# Mutating a minibinder against a DUF3006 protein

The target is a DUF3006 domain-containing protein from Eubacteriales.

Target sequence: MKYAIDRFEEDIAVLQDDDGNCTDVKRALLPEDVRQGDVLIYENQKWRHDAQETSDRRKKVLSLQERILKKKK

Starting binder: SLRERVALRRRIRKVLKSRGFDVISAEGSKILLAEKPDDDDAMVKVSDDGNSIYVINNPDVYYLLRKYFPDVEVIEEVN

The predicted pose of the binder on its target:
Amino acid sequence: MKYAIDRFEEDIAVLQDDDGNCTDVKRALLPEDVRQGDVLIYENQKWRHDAQETSDRRKKVLSLQERILKKKK
Amino acid sequence: SLRERVALRRRIRKVLKSRGFDVISAEGSKILLAEKPDDDDAMVKVSDDGNSIYVINNPDVYYLLRKYFPDVEVIEEVN
């Protein structure tokens, strides 16, 4: 199951799953260099950074923001 | 509070998904981006104090969120 980091709140990372549910995970349990917007996979009781999905989602965010804002110029 | 703002964003996401939007977070979840075939895209922002919701580019989403969140100031932002 894939999760995206929504934001950090002190020592907690707020993650969102594919169903839109948010869950809180201690930052200490996540890979060291994760940032907001990174996509993580929970597997074998560990969190891993999914760099490919992270890149794909960042591209989609930029494209969508451009469409919304450019439409009204 | 922070917890209340997070809960509000989760509720907004659920409402948008119930209407067929795919929802993506941006800017550390301060911005929700919603897209759906055959409808305008929407950008939804929640103010830092959690008392205001801004809706951009989709008037139907604006009215929808006003309906679901009557105790929150929902504002249609023009770009």

Every structure and binding outcome here is computed, not measured.

## Trial 1: L2V and I24V

In the starting design, our baseline, binder L2 rests against target E9, and binder I24 against target K60. What shortening both produces is essentially unaltered predicted binding. V2 only grazes target R7, while V24 touches target K60 and V61, so smaller hydrophobic residues seem adequate. The baseline stays.

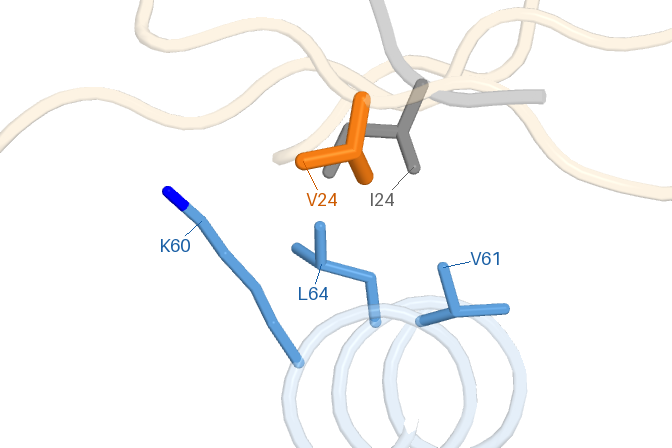
I24V beside target K60, V61 and L64, with the old side chain gray, the new one orange and target residues blue. Dashes in these pictures mark polar contacts in a single prediction; the description keeps to bonds found in a majority of the models.

## Trial 2: S29F and N57Y

Both sit in binder loops: S29 hydrogen-bonds to target D6, and N57 leans on target I68. This variant is predicted to bind less tightly than the baseline, and is dropped. Its placement on the target is uncertain; either aromatic ring could be too bulky.

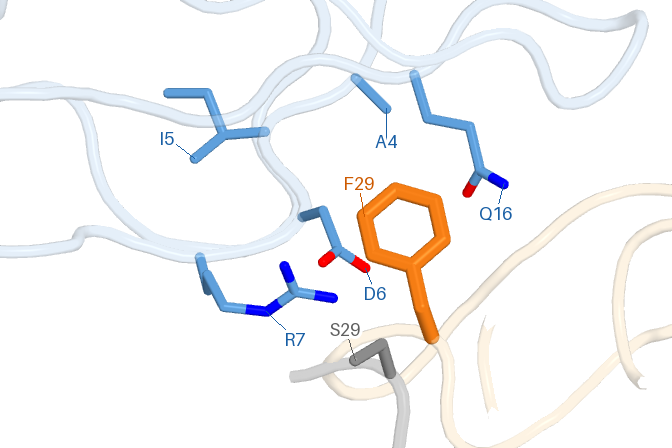
S29F with target D6, R7 and Q16.

## Trial 3: L2Q and M43R

Binder L2 touches target E9, while M43, on the third strand, lies against target I68 and L69. With these mutations, predicted association is disfavored relative to the baseline. No reliable complex emerges. A charge beside two hydrophobic residues is a plausible cause, though L2Q may contribute.

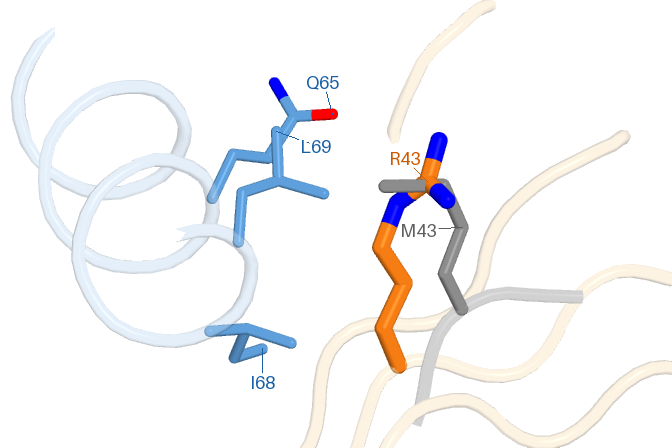
M43R with target Q65, I68 and L69.

## Trial 4: R10M

R10, on the binder's first helix, just brushes target C22. R10M is predicted to preserve affinity. Methionine settles against target G20 and N21 without an evident payoff, so the baseline stands.

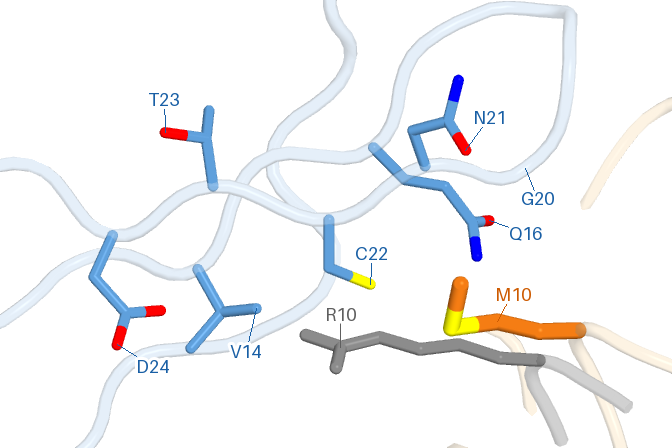
R10M near target G20, N21 and C22.

## Trial 5: D41N

Binder loop residue D41 touches target L64 and I68 and forms a salt bridge with target R67. D41N versus the baseline is a predicted tie. Asparagine keeps the packing and hydrogen-bonds to target K71, perhaps offsetting the lost bridge. D41 stays.

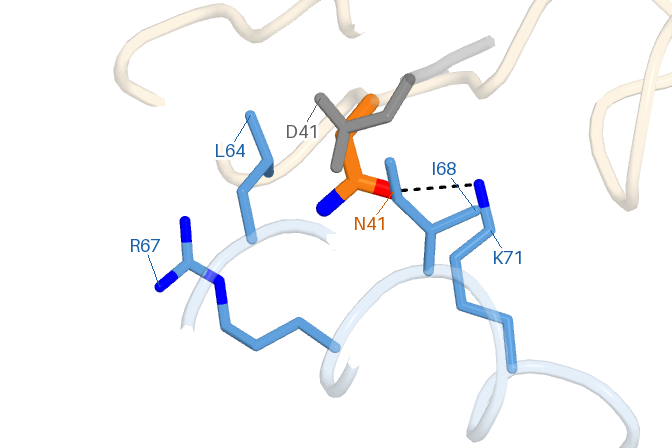
D41N among target L64, R67, I68 and K71.

## Trial 6: M43I and V72Y

Binder M43 covers target I68 and L69, whereas loop residue V72 has no lasting target contact. Predicted binding goes down, and the pair is discarded. The docking is unreliable. Branched isoleucine may fit worse than flexible methionine, but the tyrosine could also be responsible.

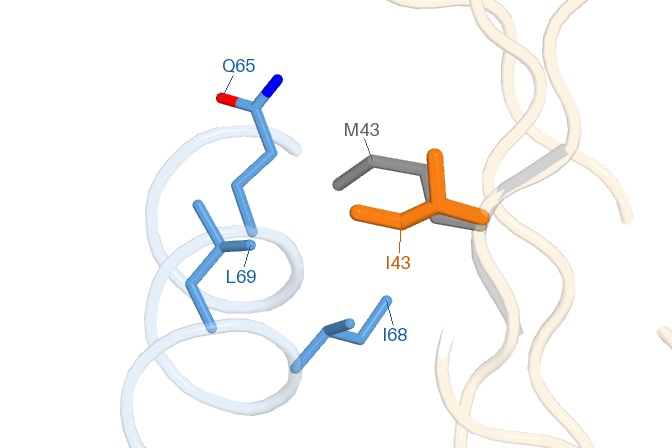
M43I, overlaid on the earlier design's pose, with target Q65, I68 and L69.

## Trial 7: A26T and L33A

On the binder's first strand, A26 skims target V61 and Q65; on the second, L33 nestles against target V61, L64 and Q65. The pair produces weaker predicted binding, with no dependable pose. Trimming leucine probably strips hydrophobic cover from the target's helix, although A26T shares the suspicion. Neither is kept.

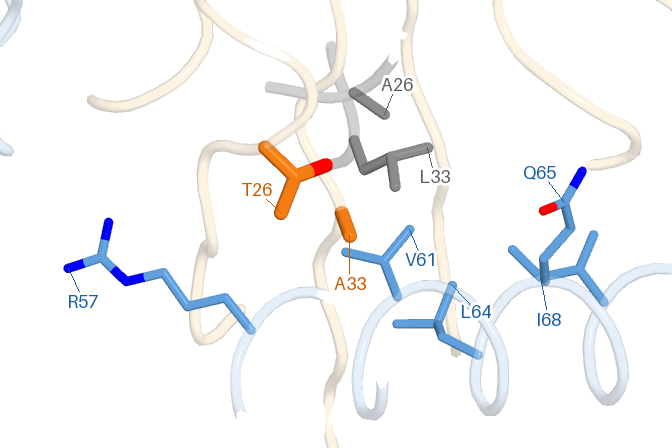
L33A and A26T facing target R57, V61, L64, Q65 and I68.

## Trial 8: A34W and M43Y

Binder strand residue A34 has no regular target partner, while M43 meets target I68 and L69. The variant is expected to bind less tightly than the baseline, which stays. The pose is again unresolved, and two large rings might crowd the sheet or the interface. Each M43 replacement has come with a second mutation, so the case for methionine is only suggestive.

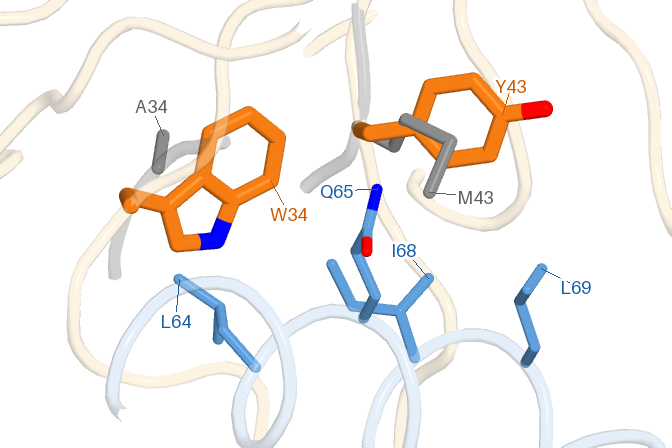
M43Y and A34W, overlaid on the earlier design's pose, with target L64, Q65, I68 and L69.

## Trial 9: S29P

Binder S29 touches and hydrogen-bonds to target D6. With proline there, predicted association is on par with the baseline. P29 holds no consistent target contact, while binder S25 gains a backbone hydrogen bond to target R57 and binder D41 engages target K71. The serine's bond appears dispensable, but the baseline is unchanged.

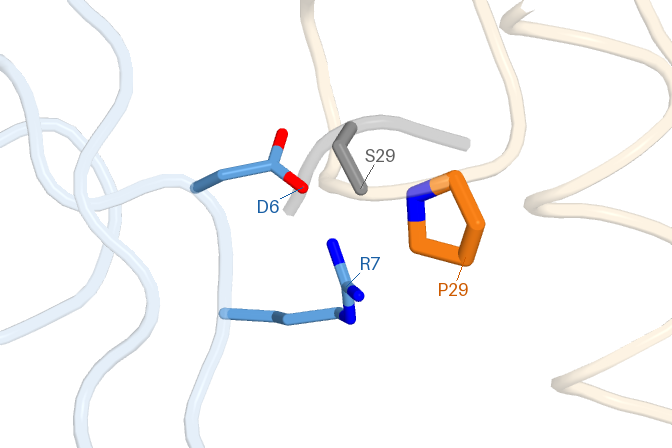
S29P beside target D6 and R7.

## Trial 10: K17H

K17, on the binder's first helix, hydrogen-bonds to the backbone of target D18. K17H is predicted to leave affinity about where it was. Histidine loses that contact, suggesting the bond contributes little. The baseline keeps K17.

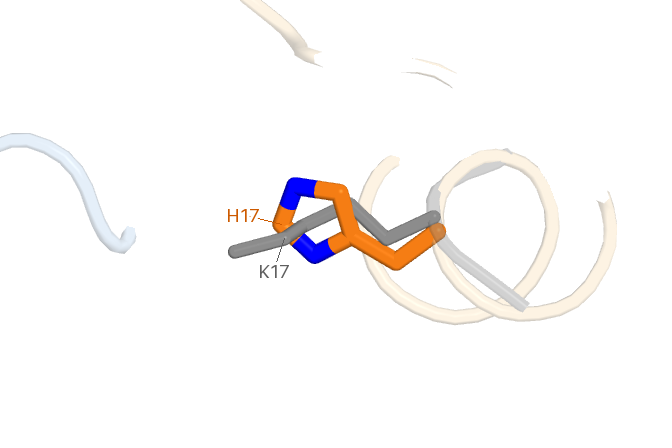
K17H, with the old binder overlaid on the new pose and no target residue near enough to draw.

## Trial 11: R13F

R13, on the same binder helix, hydrogen-bonds to target Q16. R13F versus the baseline shows a large predicted advantage to the variant, which becomes the new baseline.

The ring lies against target Q16, D19 and G20. Glycine has no side chain, so it probably leaves exposed backbone that a flat ring can cover. Elsewhere, binder K14 and S25 gain hydrogen bonds to target N21 and R57, respectively, and binder M43 reaches target Q65.

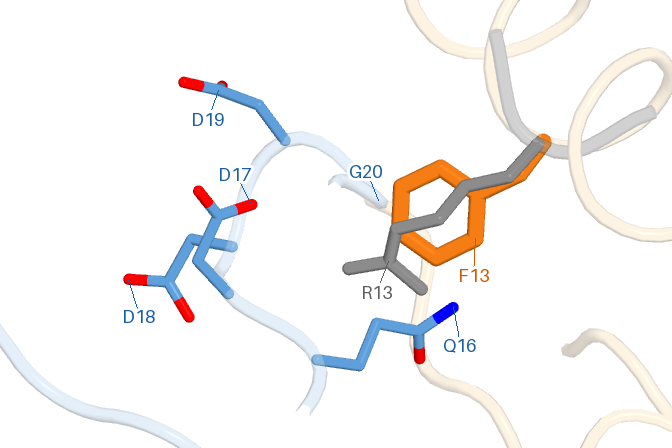
R13F beside the target stretch from Q16 to G20.

## Trial 12: I31Y

I31, on the binder's second strand, makes only glancing contact with target Q65. With I31Y, predicted binding goes down, so isoleucine stays. Tyrosine contacts Q65 no better, and binder M43 loses its hold on that residue. The ring may disturb nearby packing, outweighing a new salt bridge from binder D22 to target K60.

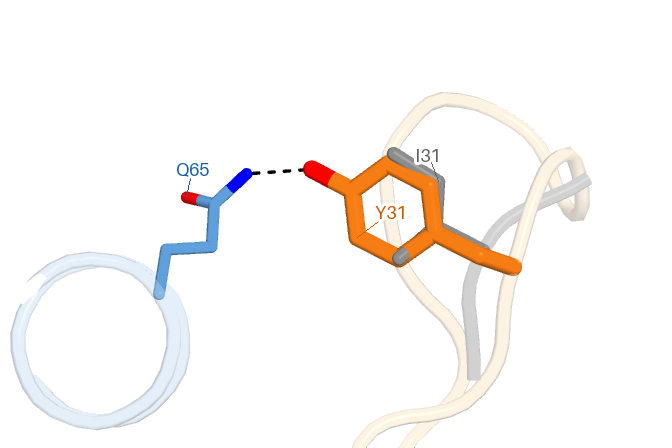
I31Y next to target Q65.

## Trial 13: E27D and S29P

In one binder loop, E27 grazes target Q36, and S29 hydrogen-bonds to target D6 through both backbone and side chain. Together the mutations produce much tighter predicted binding, and both join R13F in the baseline.

D27 still only grazes Q36, but P29 now rests against target R7, as does binder L2. Binder R10 hydrogen-bonds to target N21, and binder D22 pairs with target K60. A stiffer loop may seat the binder better. Yet S29P alone was neutral before R13F, so the gain could come from E27D, the pairing, or proline in its new context.

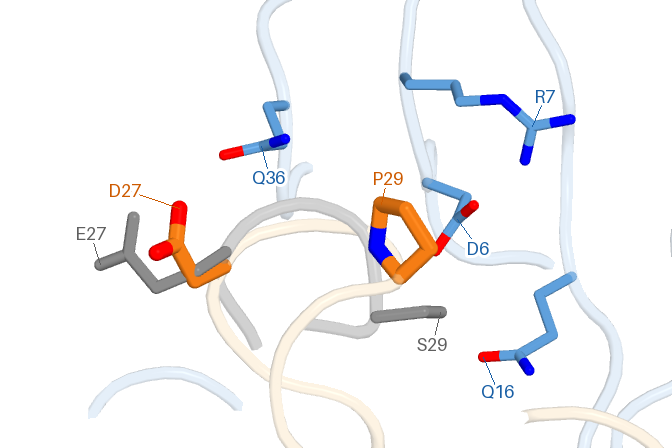
S29P and E27D with target D6, R7, Q16 and Q36.

## Trial 14: D39G

Binder loop residue D39 has no persistent target contact. For the binder carrying D39G, predicted association is strongly disfavored, and the baseline holds. Glycine makes no contact either, so direct interactions don't explain the drop. It may loosen the acidic loop, or remove useful charge near target R67 and K71. Farther away, binder D22 loses its bridge to target K60.

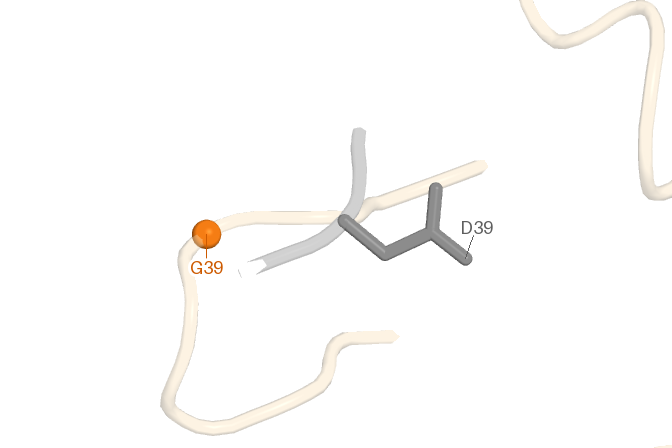
D39G, with the old binder overlaid on the new pose and no target residue within drawing range.

## Trial 15: S18A

S18, on the binder's first helix, doesn't engage the target. S18A is predicted to preserve affinity. Alanine also stays clear, which likely explains the tie, and the baseline is retained.

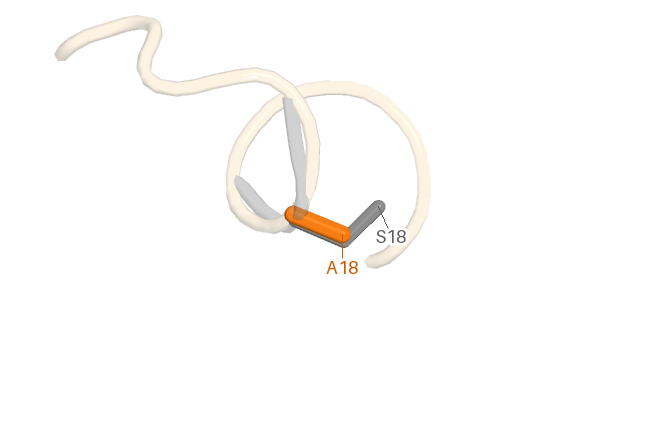
S18A, with no target residue close enough to show.

## Trial 16: D41S and A42V

Binder D41 touches target L64 and I68 and pairs with target R67; its strand neighbor A42 lightly touches I68. The predicted advantage goes to the baseline, by a wide margin.

S41 keeps I68 and gains a backbone hydrogen bond to target K71, but loses L64 and R67. V42 adds little. Binder E35 and D40 lose their bridges to target K60 and K71, respectively, though binder D39 picks up R67. Since D41N was tolerated earlier, lost packing or valine's bulk seems likelier than lost charge alone.

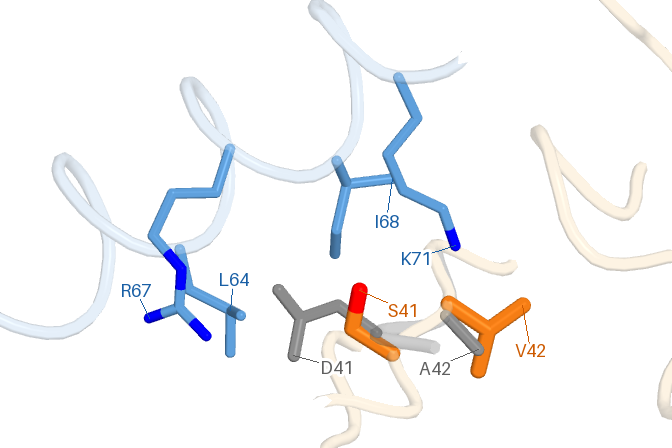
D41S and A42V with target L64, R67, I68 and K71.

## Trial 17: F13L and D27N

Binder F13 lies against target D19 and G20, and binder D27 brushes target Q36. Predicted binding falls steeply, and neither mutation is kept. Both new residues keep the same partners, so the contacts don't explain the loss. The flat ring, the negative charge or both may matter.

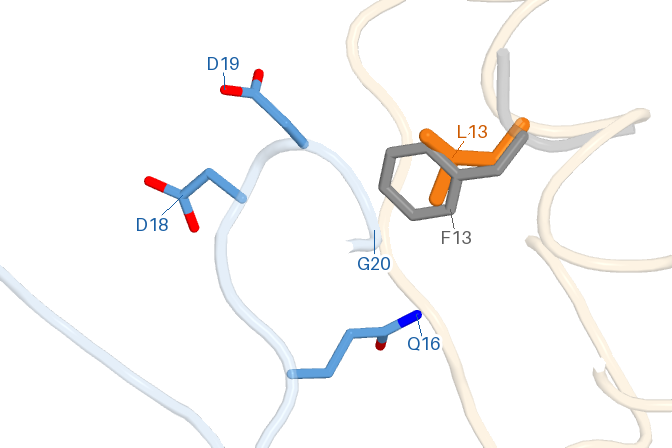
F13L with target Q16, D18, D19 and G20.

## What this target wants

The best design comes from trial 13. It carries R13F, E27D and S29P and is predicted to bind far better than the start.

Final binder: SLRERVALRRRIFKVLKSRGFDVISADGPKILLAEKPDDDDAMVKVSDDGNSIYVINNPDVYYLLRKYFPDVEVIEEVN

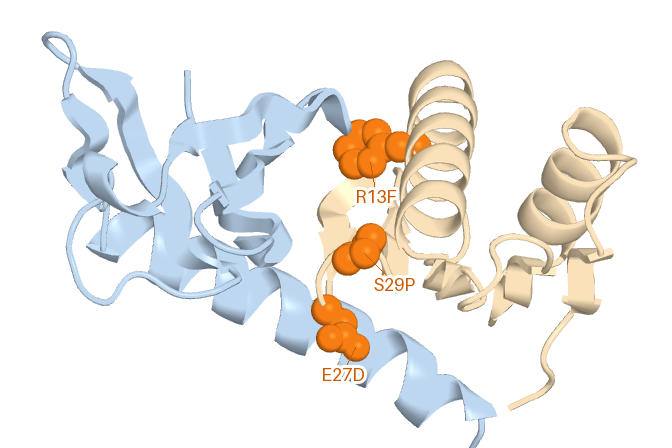
The final complex, with the target pale blue, the binder pale orange and the side chains changed from the start as orange spheres.

The predictions favor an aromatic ring at binder position 13, over target D19 and G20; this is the only gain traced to a single mutation. They also favor D27 together with P29, the proline resting against target R7.

Along the target's helix, the favored design sets hydrophobic binder residues I24, L33 and M43 against target V61, L64, Q65 and I68. Acidic binder residues D22, E35, D40 and D41 meet target K60, R67 and K71, although asparagine also serves at 41. Binder S25 adds hydrogen bonds to target Q16 and R57.

Binder positions 10, 17 and 18 tolerate the substitutions tried. The predictions argue against tyrosine at 31 and glycine at 39, even though neither site makes much direct contact. More tentatively, since these mutations came in pairs, they discourage shrinking L33 or D41, replacing M43, and putting bulky rings at 29, 34 or 57.